# Mutating a minibinder against bacterial tRNA-specific adenosine deaminase

One methionine of bacterial tRNA-specific adenosine deaminase touched all three helices of the starting design, a 63-residue minibinder. It lay in a largely nonpolar helical surface, bordered by loops bearing charged and aromatic side chains.

Target sequence: MVDSDTDRVFMTQALEEARIAYEEGNIPVGCVIVRDGEIIARAHNLRETTHDPTAHAEISALRIAGKALGSRGLDKVTVYVTLEPCPMCMSAIMLARAGRLVYGAADPKLGAVVSRWNFVNDPGLHHSIRVTSGTMEEECCEILERFFAERRDRGKQRDE

Starting binder sequence: QSEYERMLEELRELLAENLGEEMAEFFIDMLKDYVEDLPDEERKKIVARKFKIFSDYFAEMKQ

Folding the sequences together gives this model.
């Protein structure tokens, strides 16, 4: 059983990536991938700075981890991400055969773990992954809420 | 061309239209590797399920 203090250590690092994304004007989602207690990849959302709507933190982190391990199989890694993965990212995590997923904030609109779609219990997907939800949820929610509130204020000013 | 291959191409096209060619290739390569040792009926089931899920996801994104 994974220690919750350990999960908070790694989610804190994912949050640091989210803060970097925030400062760059990207949606503040961060991801770290851990194997054997060590971070082997870290990334954050890069949608705005790369003009690539698929530049999600999880995708970037998986590509880095794949290069580091020299394989597509990531069977002993834990993926830490600050926001519940969407179908694109959750599919990638499962196809990579990640052993565990830890996420902070739920995504009621686009979350694929359990919120909008339930990939973990989908009998048609044939892969099990251990999931922990809600790790540092309040902090993960706060940075997202701050980001979108700021953009709404900018949108109101420009509309006028 | 087998039914599996046709279904896989349909999924690739859906992904490419909505996520771009590079991301479609990335997912299809991962998926082919993931299912390569599975029986044909299981491979087709997984591909069909992914198609349904991504179709719903892209429809949701367009709202």
């Amino acid at each position: 059983m994974v220690d919750s203090d350990t999960d908070r250590v790694f989610m804190t690092q994912a949050l640091e990536e989210a803060r970097i994304a925030y400062e760059e004007g990207n949606i503040p989602v961060g991801c770290v991938i851990v194997r054997d207690g060590e971070i082997i990849a870290r990334a954050h959302n890069l949608r705005e700075t790369t003009h690539d709507p698929t530049a999600h933190a999880e995708i970037s982190a998986l590509r880095i981890a794949g290069k580091a391990l020299g394989s597509r199989g990531l069977d002993k890694v834990t993926v830490y991400v600050t926001l519940e993965p969407c179908p694109m990212c959750m599919s990638a995590i499962m196809l990579a055969r990640a052993g565990r997923l830890v996420y902070g904030a739920a995504d009621p609109k686009l979350g694929a773990v359990v919120s909008r779609w339930n990939f973990v219990n989908d009998p048609g997907l044939h892969h099990s992954i251990r999931v922990t939800s809600g790790t540092m949820e309040e902090e993960c929610c706060e940075i997202l809420e701050r980001f979108f509130a700021e953009r709404r204020d900018r949108g109101k000013q420009r509309d006028e | 061309q087998s039914e599996y291959e046709r279904m896989l191409e349909e999924l690739r096209e859906l992904l490419a239209e909505n996520l771009g060619e590079e991301m479609a290739e990335f997912f299809i390569d991962m998926l082919k590797d993931y299912v390569e040792d599975l029986p044909d009926e299981e491979r087709k089931k997984i591909v069909a399920r992914k198609f349904k899920i991504f179709s719903d996801y892209f429809a949701e994104m367009k709202q």

All structures and binding outcomes here were computed from modelled interfaces rather than measured.

That methionine, target M88, met binder L19, F27 and F54. The binder's second helix ran across target A92 and L95, while its third covered target P87 and W117. Salt bridges reached target R63, R72, R116 and D122. Each mutant was made from and compared with the baseline, the best design so far, and only mutants that improved on it were carried forward.

## F26L+F27K+F54Q

Here F26L+F27K+F54Q sharply lowered predicted binding. Binder F26 had rested against target R63, while F27 and F54 had converged on target M88 and S91. The mutant could not be placed reliably. Putting a charge and an amide into this nonpolar center was probably costly, though the mutations were not separated.

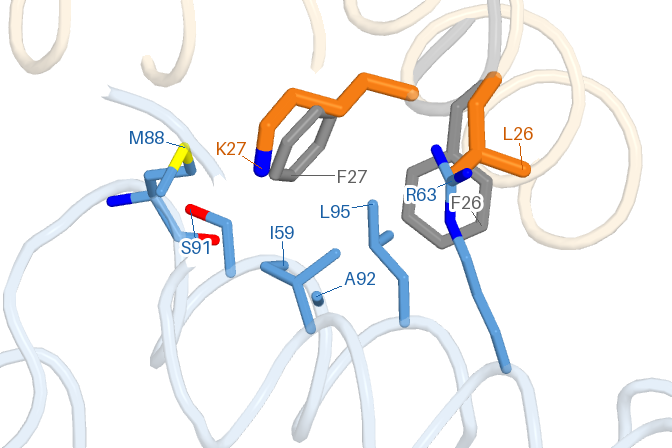
F27K+F26L overlaid on the earlier pose, with old side chains gray, new ones orange and target residues, including R63, M88 and S91, blue. The close-ups each come from a single predicted structure, whose polar contacts are dashed; the description keeps to bonds found in a majority of the models.

## E22Q+I46S+I53Y+E60W

For the E22Q+I46S+I53Y+E60W mutant, predicted affinity declined steeply, and no dependable complex emerged. The binder lost the charges paired with target R63 and R116, along with the isoleucine touching target H126. Tyrosine may also have crowded the space that binder I53 occupied among target P87, W117 and F119.

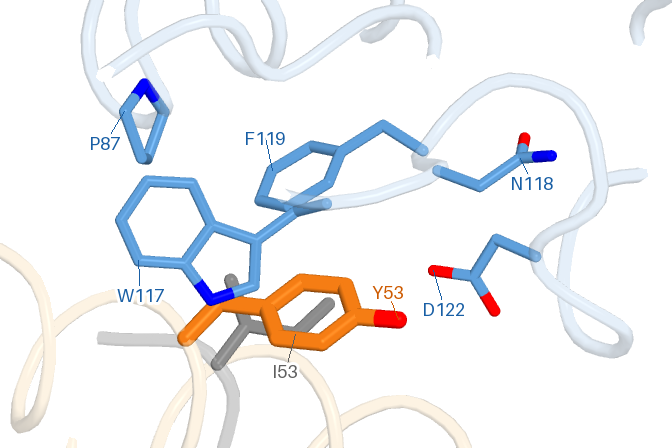
I53Y beside target P87, W117 and F119.

## R49Q

R49Q counted as a loser for predicted binding. On the third helix, binder R49 had formed a salt bridge with target D122. Glutamine offered a hydrogen bond instead, and binder I46 lost contact with target H126. A neutral amide apparently could not replace the attraction between opposite charges.

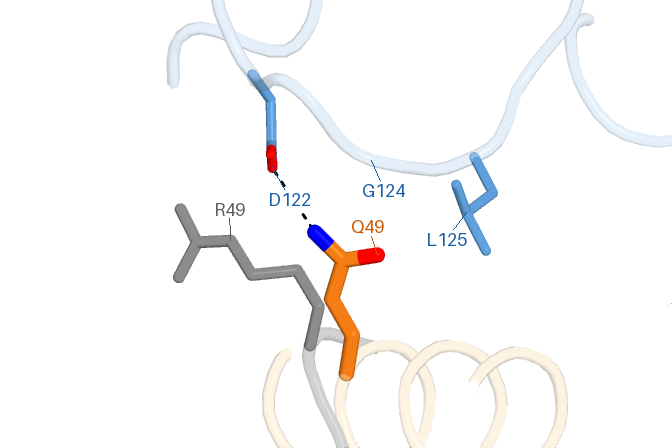
R49Q near target D122, G124 and L125.

## F27L+L31I+K50R+Y57H

The predicted effect of F27L+L31I+K50R+Y57H was much weaker binding, with the binder's placement uncertain. These seemingly conservative mutations altered packing on target M88, L95 and W117 and replaced the lysine hydrogen-bonded to target S91. Similar chemistry may have been insufficient without matching shape.

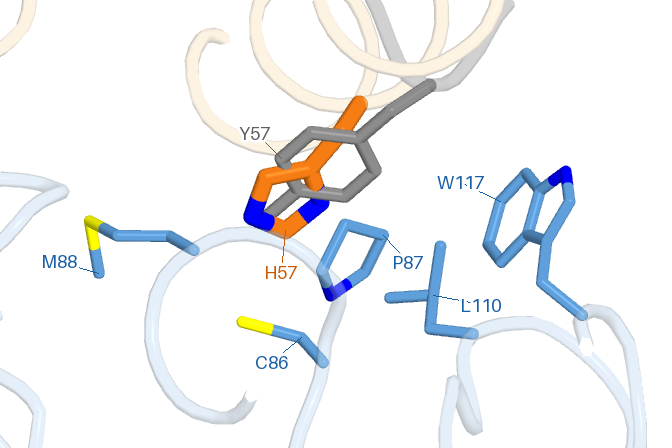
Y57H among target C86, P87, L110 and W117.

## E22D+D56N+Y57D+E60D

The model suggested that E22D+D56N+Y57D+E60D left affinity far lower than before. The acids paired with target R63 and R116 were shortened, while binder D56 had only grazed target W117. No trustworthy pose remained, but a carboxylate seemed poorly suited to the nonpolar patch under binder Y57.

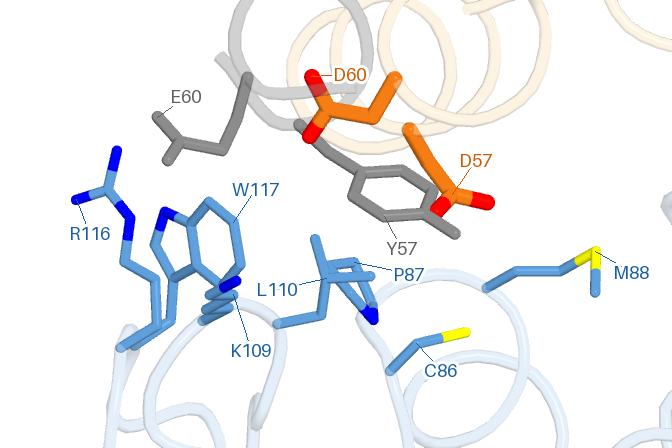
Y57D+E60D near target P87, L110, R116 and W117.

## Y57K

Here Y57K alone greatly lowered predicted binding and left the complex poorly defined. The tyrosine, late in the binder's third helix, had covered target C86, P87, L110 and W117. Flexible, charged lysine presumably could not stand in for its broad ring.

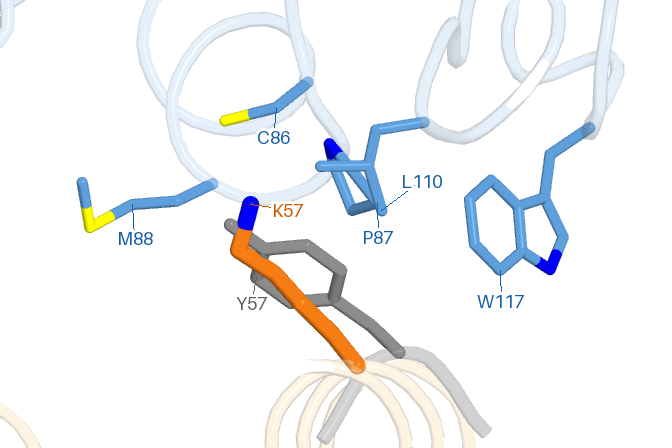
Y57K facing target C86, P87, L110 and W117.

## L19W

For the L19W mutant, predicted affinity improved greatly. On the first helix, tryptophan touched target T54 and M88 just as leucine had, but probably covered them more fully. Binder F27 exchanged target M88 and A92 for L95, and binder Y57 lost target C86. L19W entered the baseline.

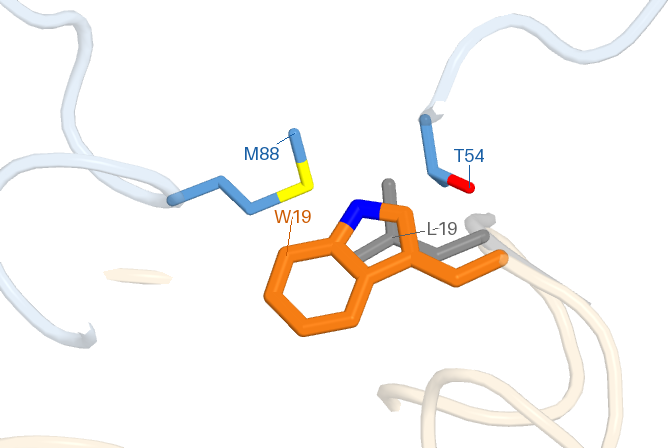
L19W against target T54 and M88.

## F27V+I53V+E60Y

F27V+I53V+E60Y was a heavy loser for predicted binding. Binder F27 had lain against target S91 and L95, whereas valine scarcely reached L95. Binder V53 retained target F119. Binder Y60 gained packing and a hydrogen bond to the backbone of target K109 but gave up the salt bridge to target R116. The losses seemingly outweighed these gains.

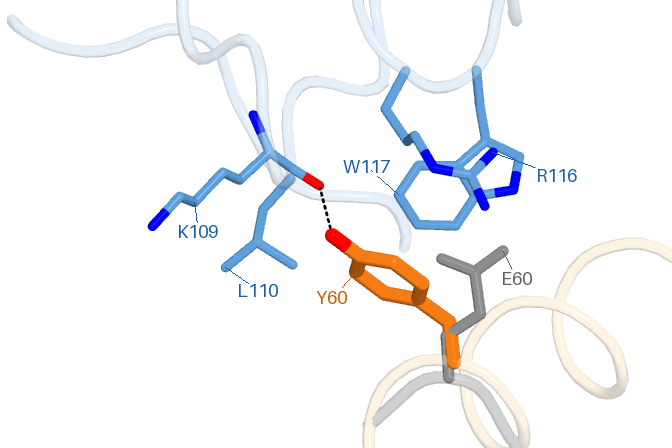
E60Y among target K109, L110, R116 and W117.

## F26W+K45R+Y57W

The expected effect of F26W+K45R+Y57W was stronger binding. Binder W26 kept target R63 and extended to I59, L62 and A92. Binder W57 added target C86 and M88 to P87 and W117. Binder position 45 made no consistent contact before or after, so the larger rings were the likelier contributors, though neither was tested alone. All three mutations joined the baseline.

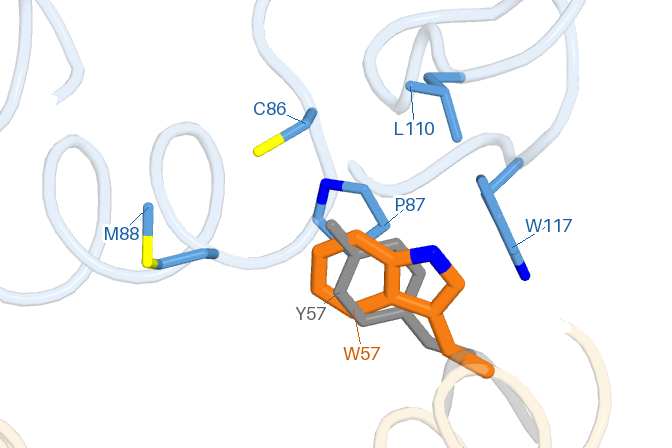
Y57W beside target C86, P87, M88 and W117.

## W19L

The model suggested that W19L left affinity much lower than before. Leucine still touched target T54 and M88, and binder D29 even gained a salt bridge to target R72. The contacts alone did not explain the drop, but this reversal supported the value of the larger side chain.

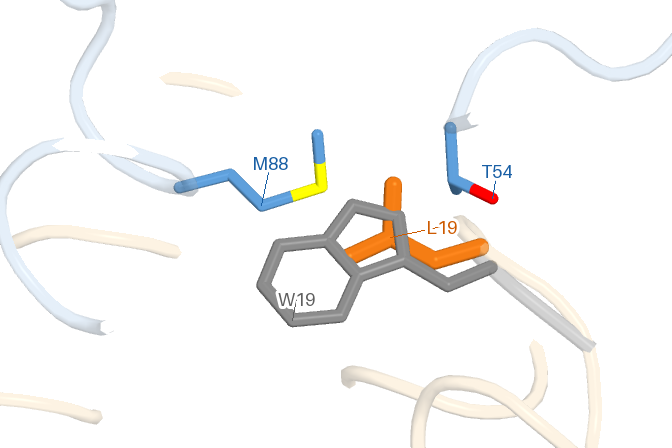
W19L next to target T54 and M88.

## F27M+Y34W+R49E+F54M

Here F27M+Y34W+R49E+F54M severely lowered predicted binding, leaving no credible arrangement. Flexible methionines replaced the binder's central rings, and a bulkier ring replaced the tyrosine against target L95, R97 and H127. R49E also reversed the charge facing target D122, plausibly turning attraction into repulsion.

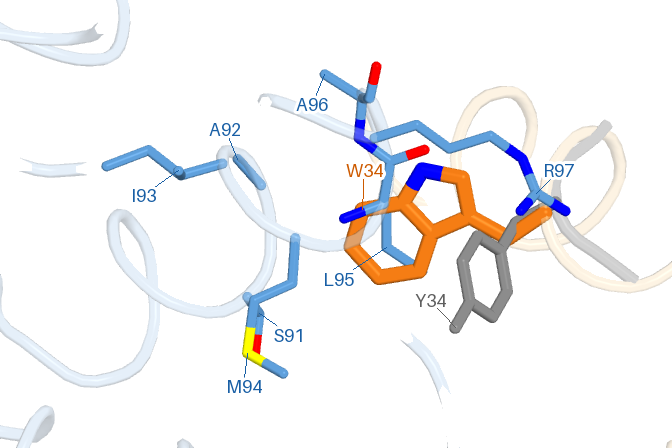
Y34W overlaid on the earlier pose near target M94, L95 and R97.

## E22D+M30L+L38Y+I46V

For the E22D+M30L+L38Y+I46V mutant, predicted affinity improved. Binder D22 preserved the salt bridge to target R63, and binder L30 added target A96 to R72, A92 and L95. In the binder's loop, Y38 kept leucine's contact with target H126 and added a hydrogen bond to its backbone. Binder V46 settled on target L125, where isoleucine had only brushed target G124. The credit could not be divided, and all four were carried forward.

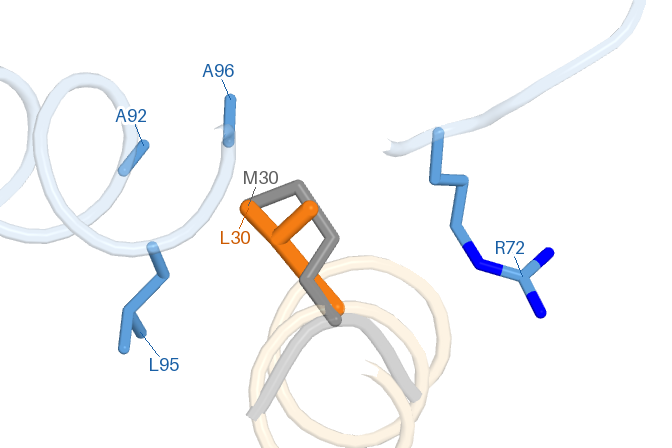
M30L among target R72, A92, L95 and A96.

## L30E

L30E ranked as a major loser for predicted binding. Midway along the second helix, leucine had nestled among target R72, A92, L95 and A96; glutamate merely skimmed L95. Despite the nearby arginine, this patch apparently could not repay the cost of stripping water from a carboxylate.

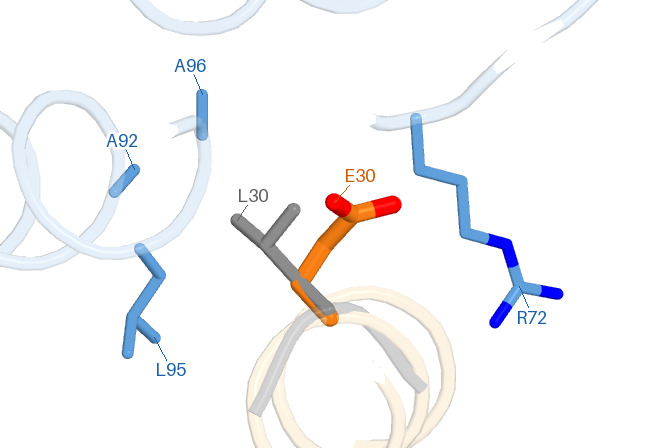
L30E facing target R72, A92, L95 and A96.

## F27I+D29S+Y34I+F54Y

The computed effect of F27I+D29S+Y34I+F54Y was far weaker binding, and the pose was unresolved. Binder D29 had touched target R72, and binder F27 and Y34 had shared target L95. Isoleucine lacked Y34's ring and hydroxyl, probably forfeiting hydrogen bonds to the backbone of target H126 and H127. F54Y added a hydroxyl near nonpolar target P87 and M88.

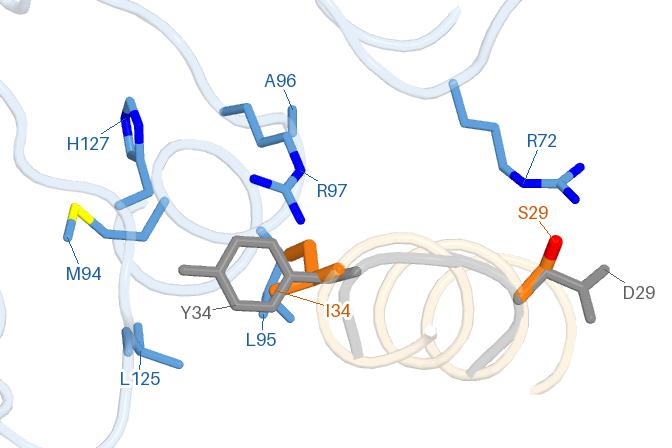
Y34I+D29S overlaid on the earlier pose near target R72, L95, R97 and H127.

## D33R+E42K+F54I

The model suggested that D33R+E42K+F54I left affinity far below the baseline, with no reliable placement. Binder D33 had paired with target R72, and binder E42 had hydrogen-bonded to target H126. Reversing either charge, or removing the ring over target P87 and M88, could have contributed.

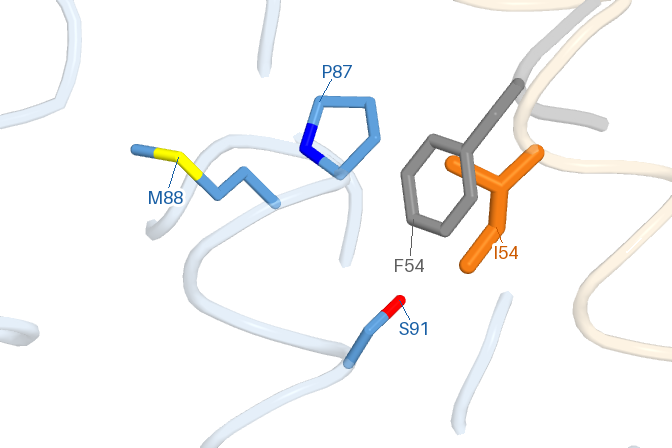
F54I beside target P87, M88 and S91.

## W19L+Y34L+W57A

Here W19L+Y34L+W57A lowered predicted binding substantially. Binder L19 still reached target T54 and M88, but binder L34 kept only target L95 and lost the tyrosine's hydrogen bonds. Binder A57 retained only target P87. Because W19L had been costly alone, the share of the other losses was uncertain.

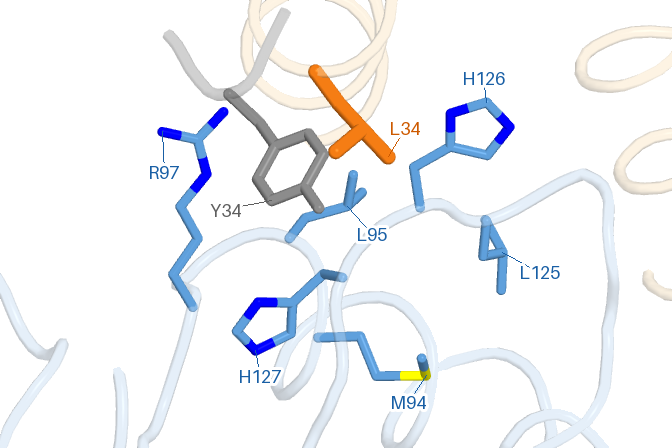
Y34L near target L95, R97, H126 and H127.

## L31A

For the L31A mutant, predicted affinity declined sharply. Alanine still touched target L95, but binder M23 lost target T54 and M88, and binder Y34 lost its hydrogen bond to the backbone of target H126. New contacts, including a salt bridge from binder D37 to target R97, did not compensate. Leucine may have helped seat the whole second helix.

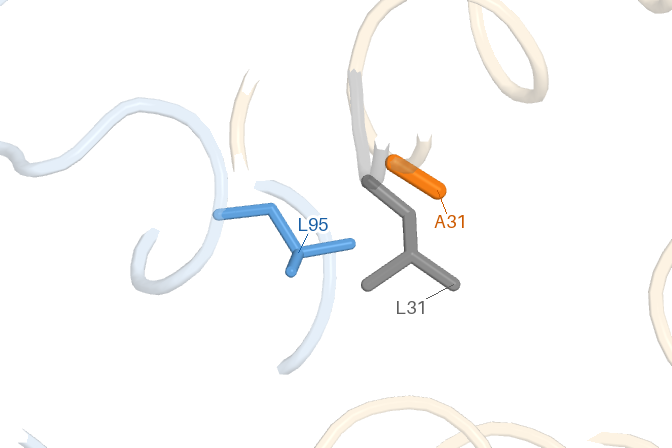
L31A against target L95.

## L31G+I53E+F54I

L31G+I53E+F54I was a loser for predicted binding by a wide margin, and no convincing complex formed. The original side chains had covered target L95, F119, P87 and M88. Glycine could have loosened the second helix, while a charge and a smaller side chain probably spoiled the third helix's packing.

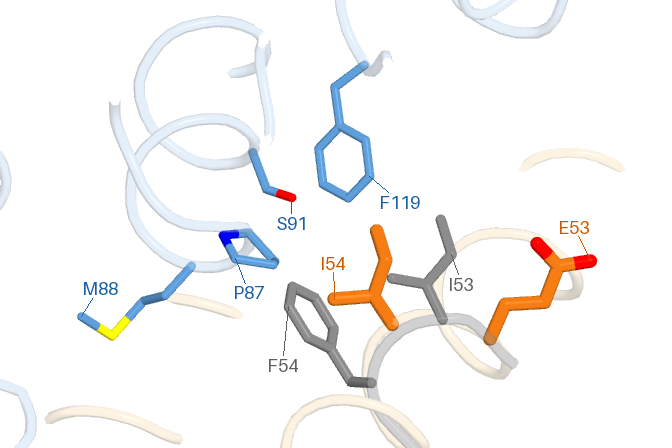
F54I+I53E overlaid on the earlier pose near target P87, M88 and F119.

## M23E+D33E+K50L+I53V

The predicted effect of M23E+D33E+K50L+I53V was much weaker binding. Binder M23 had touched target T54, I59 and M88; glutamate kept only T54 and approached the like charge of target D52. K50L traded a hydrogen bond to target S91 for packing on target L125, and binder Y38 and E42 lost their hydrogen bonds to target H126. Binder E33 and V53 kept their partners, making them less likely causes.

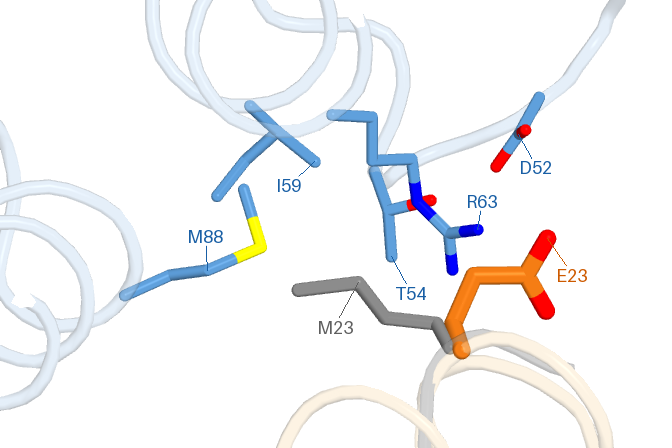
M23E among target D52, T54, I59 and M88.

## The final design and the target's preferences

The best design was L19W+E22D+F26W+M30L+L38Y+K45R+I46V+Y57W. Its interface was modelled with confidence, and its predicted binding far exceeded that of the start.

Final binder sequence: QSEYERMLEELRELLAENWGEDMAEWFIDLLKDYVEDYPDEERKRVVARKFKIFSDWFAEMKQ

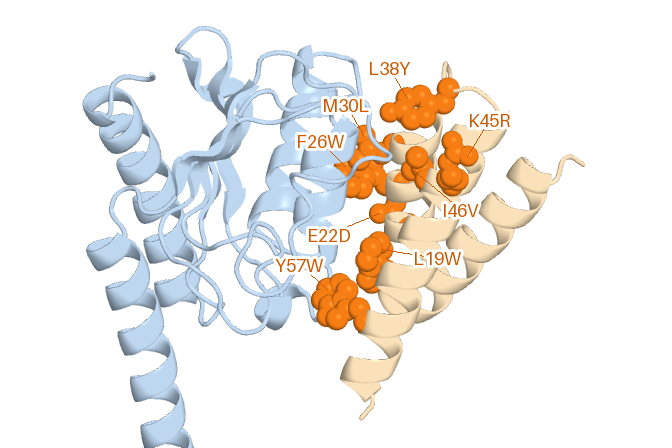
The final complex, with the target pale blue, the binder pale orange and side chains that differ from the start as orange spheres.

The predictions favored broad aromatic coverage around target M88. The clearest cases were tryptophan at binder position 19, over target T54 and M88, and a large ring at binder position 57, against target P87 and W117. Around target L95, they favored substantial nonpolar side chains such as leucine at binder positions 30 and 31. Binder M23, W26, F27, Y34, I53 and F54 completed the packing, though their support came only from combined mutations.

At the rim, the predictions favored a positive charge at binder position 49, opposite target D122. The best design also kept acids facing target R63, R72 and R116, lysine hydrogen-bonded to target S91, and tyrosines reaching the backbone of target H126 and H127. The predictions disfavored charges on the nonpolar face, smaller side chains in the central packing, and like charges set against the target's own.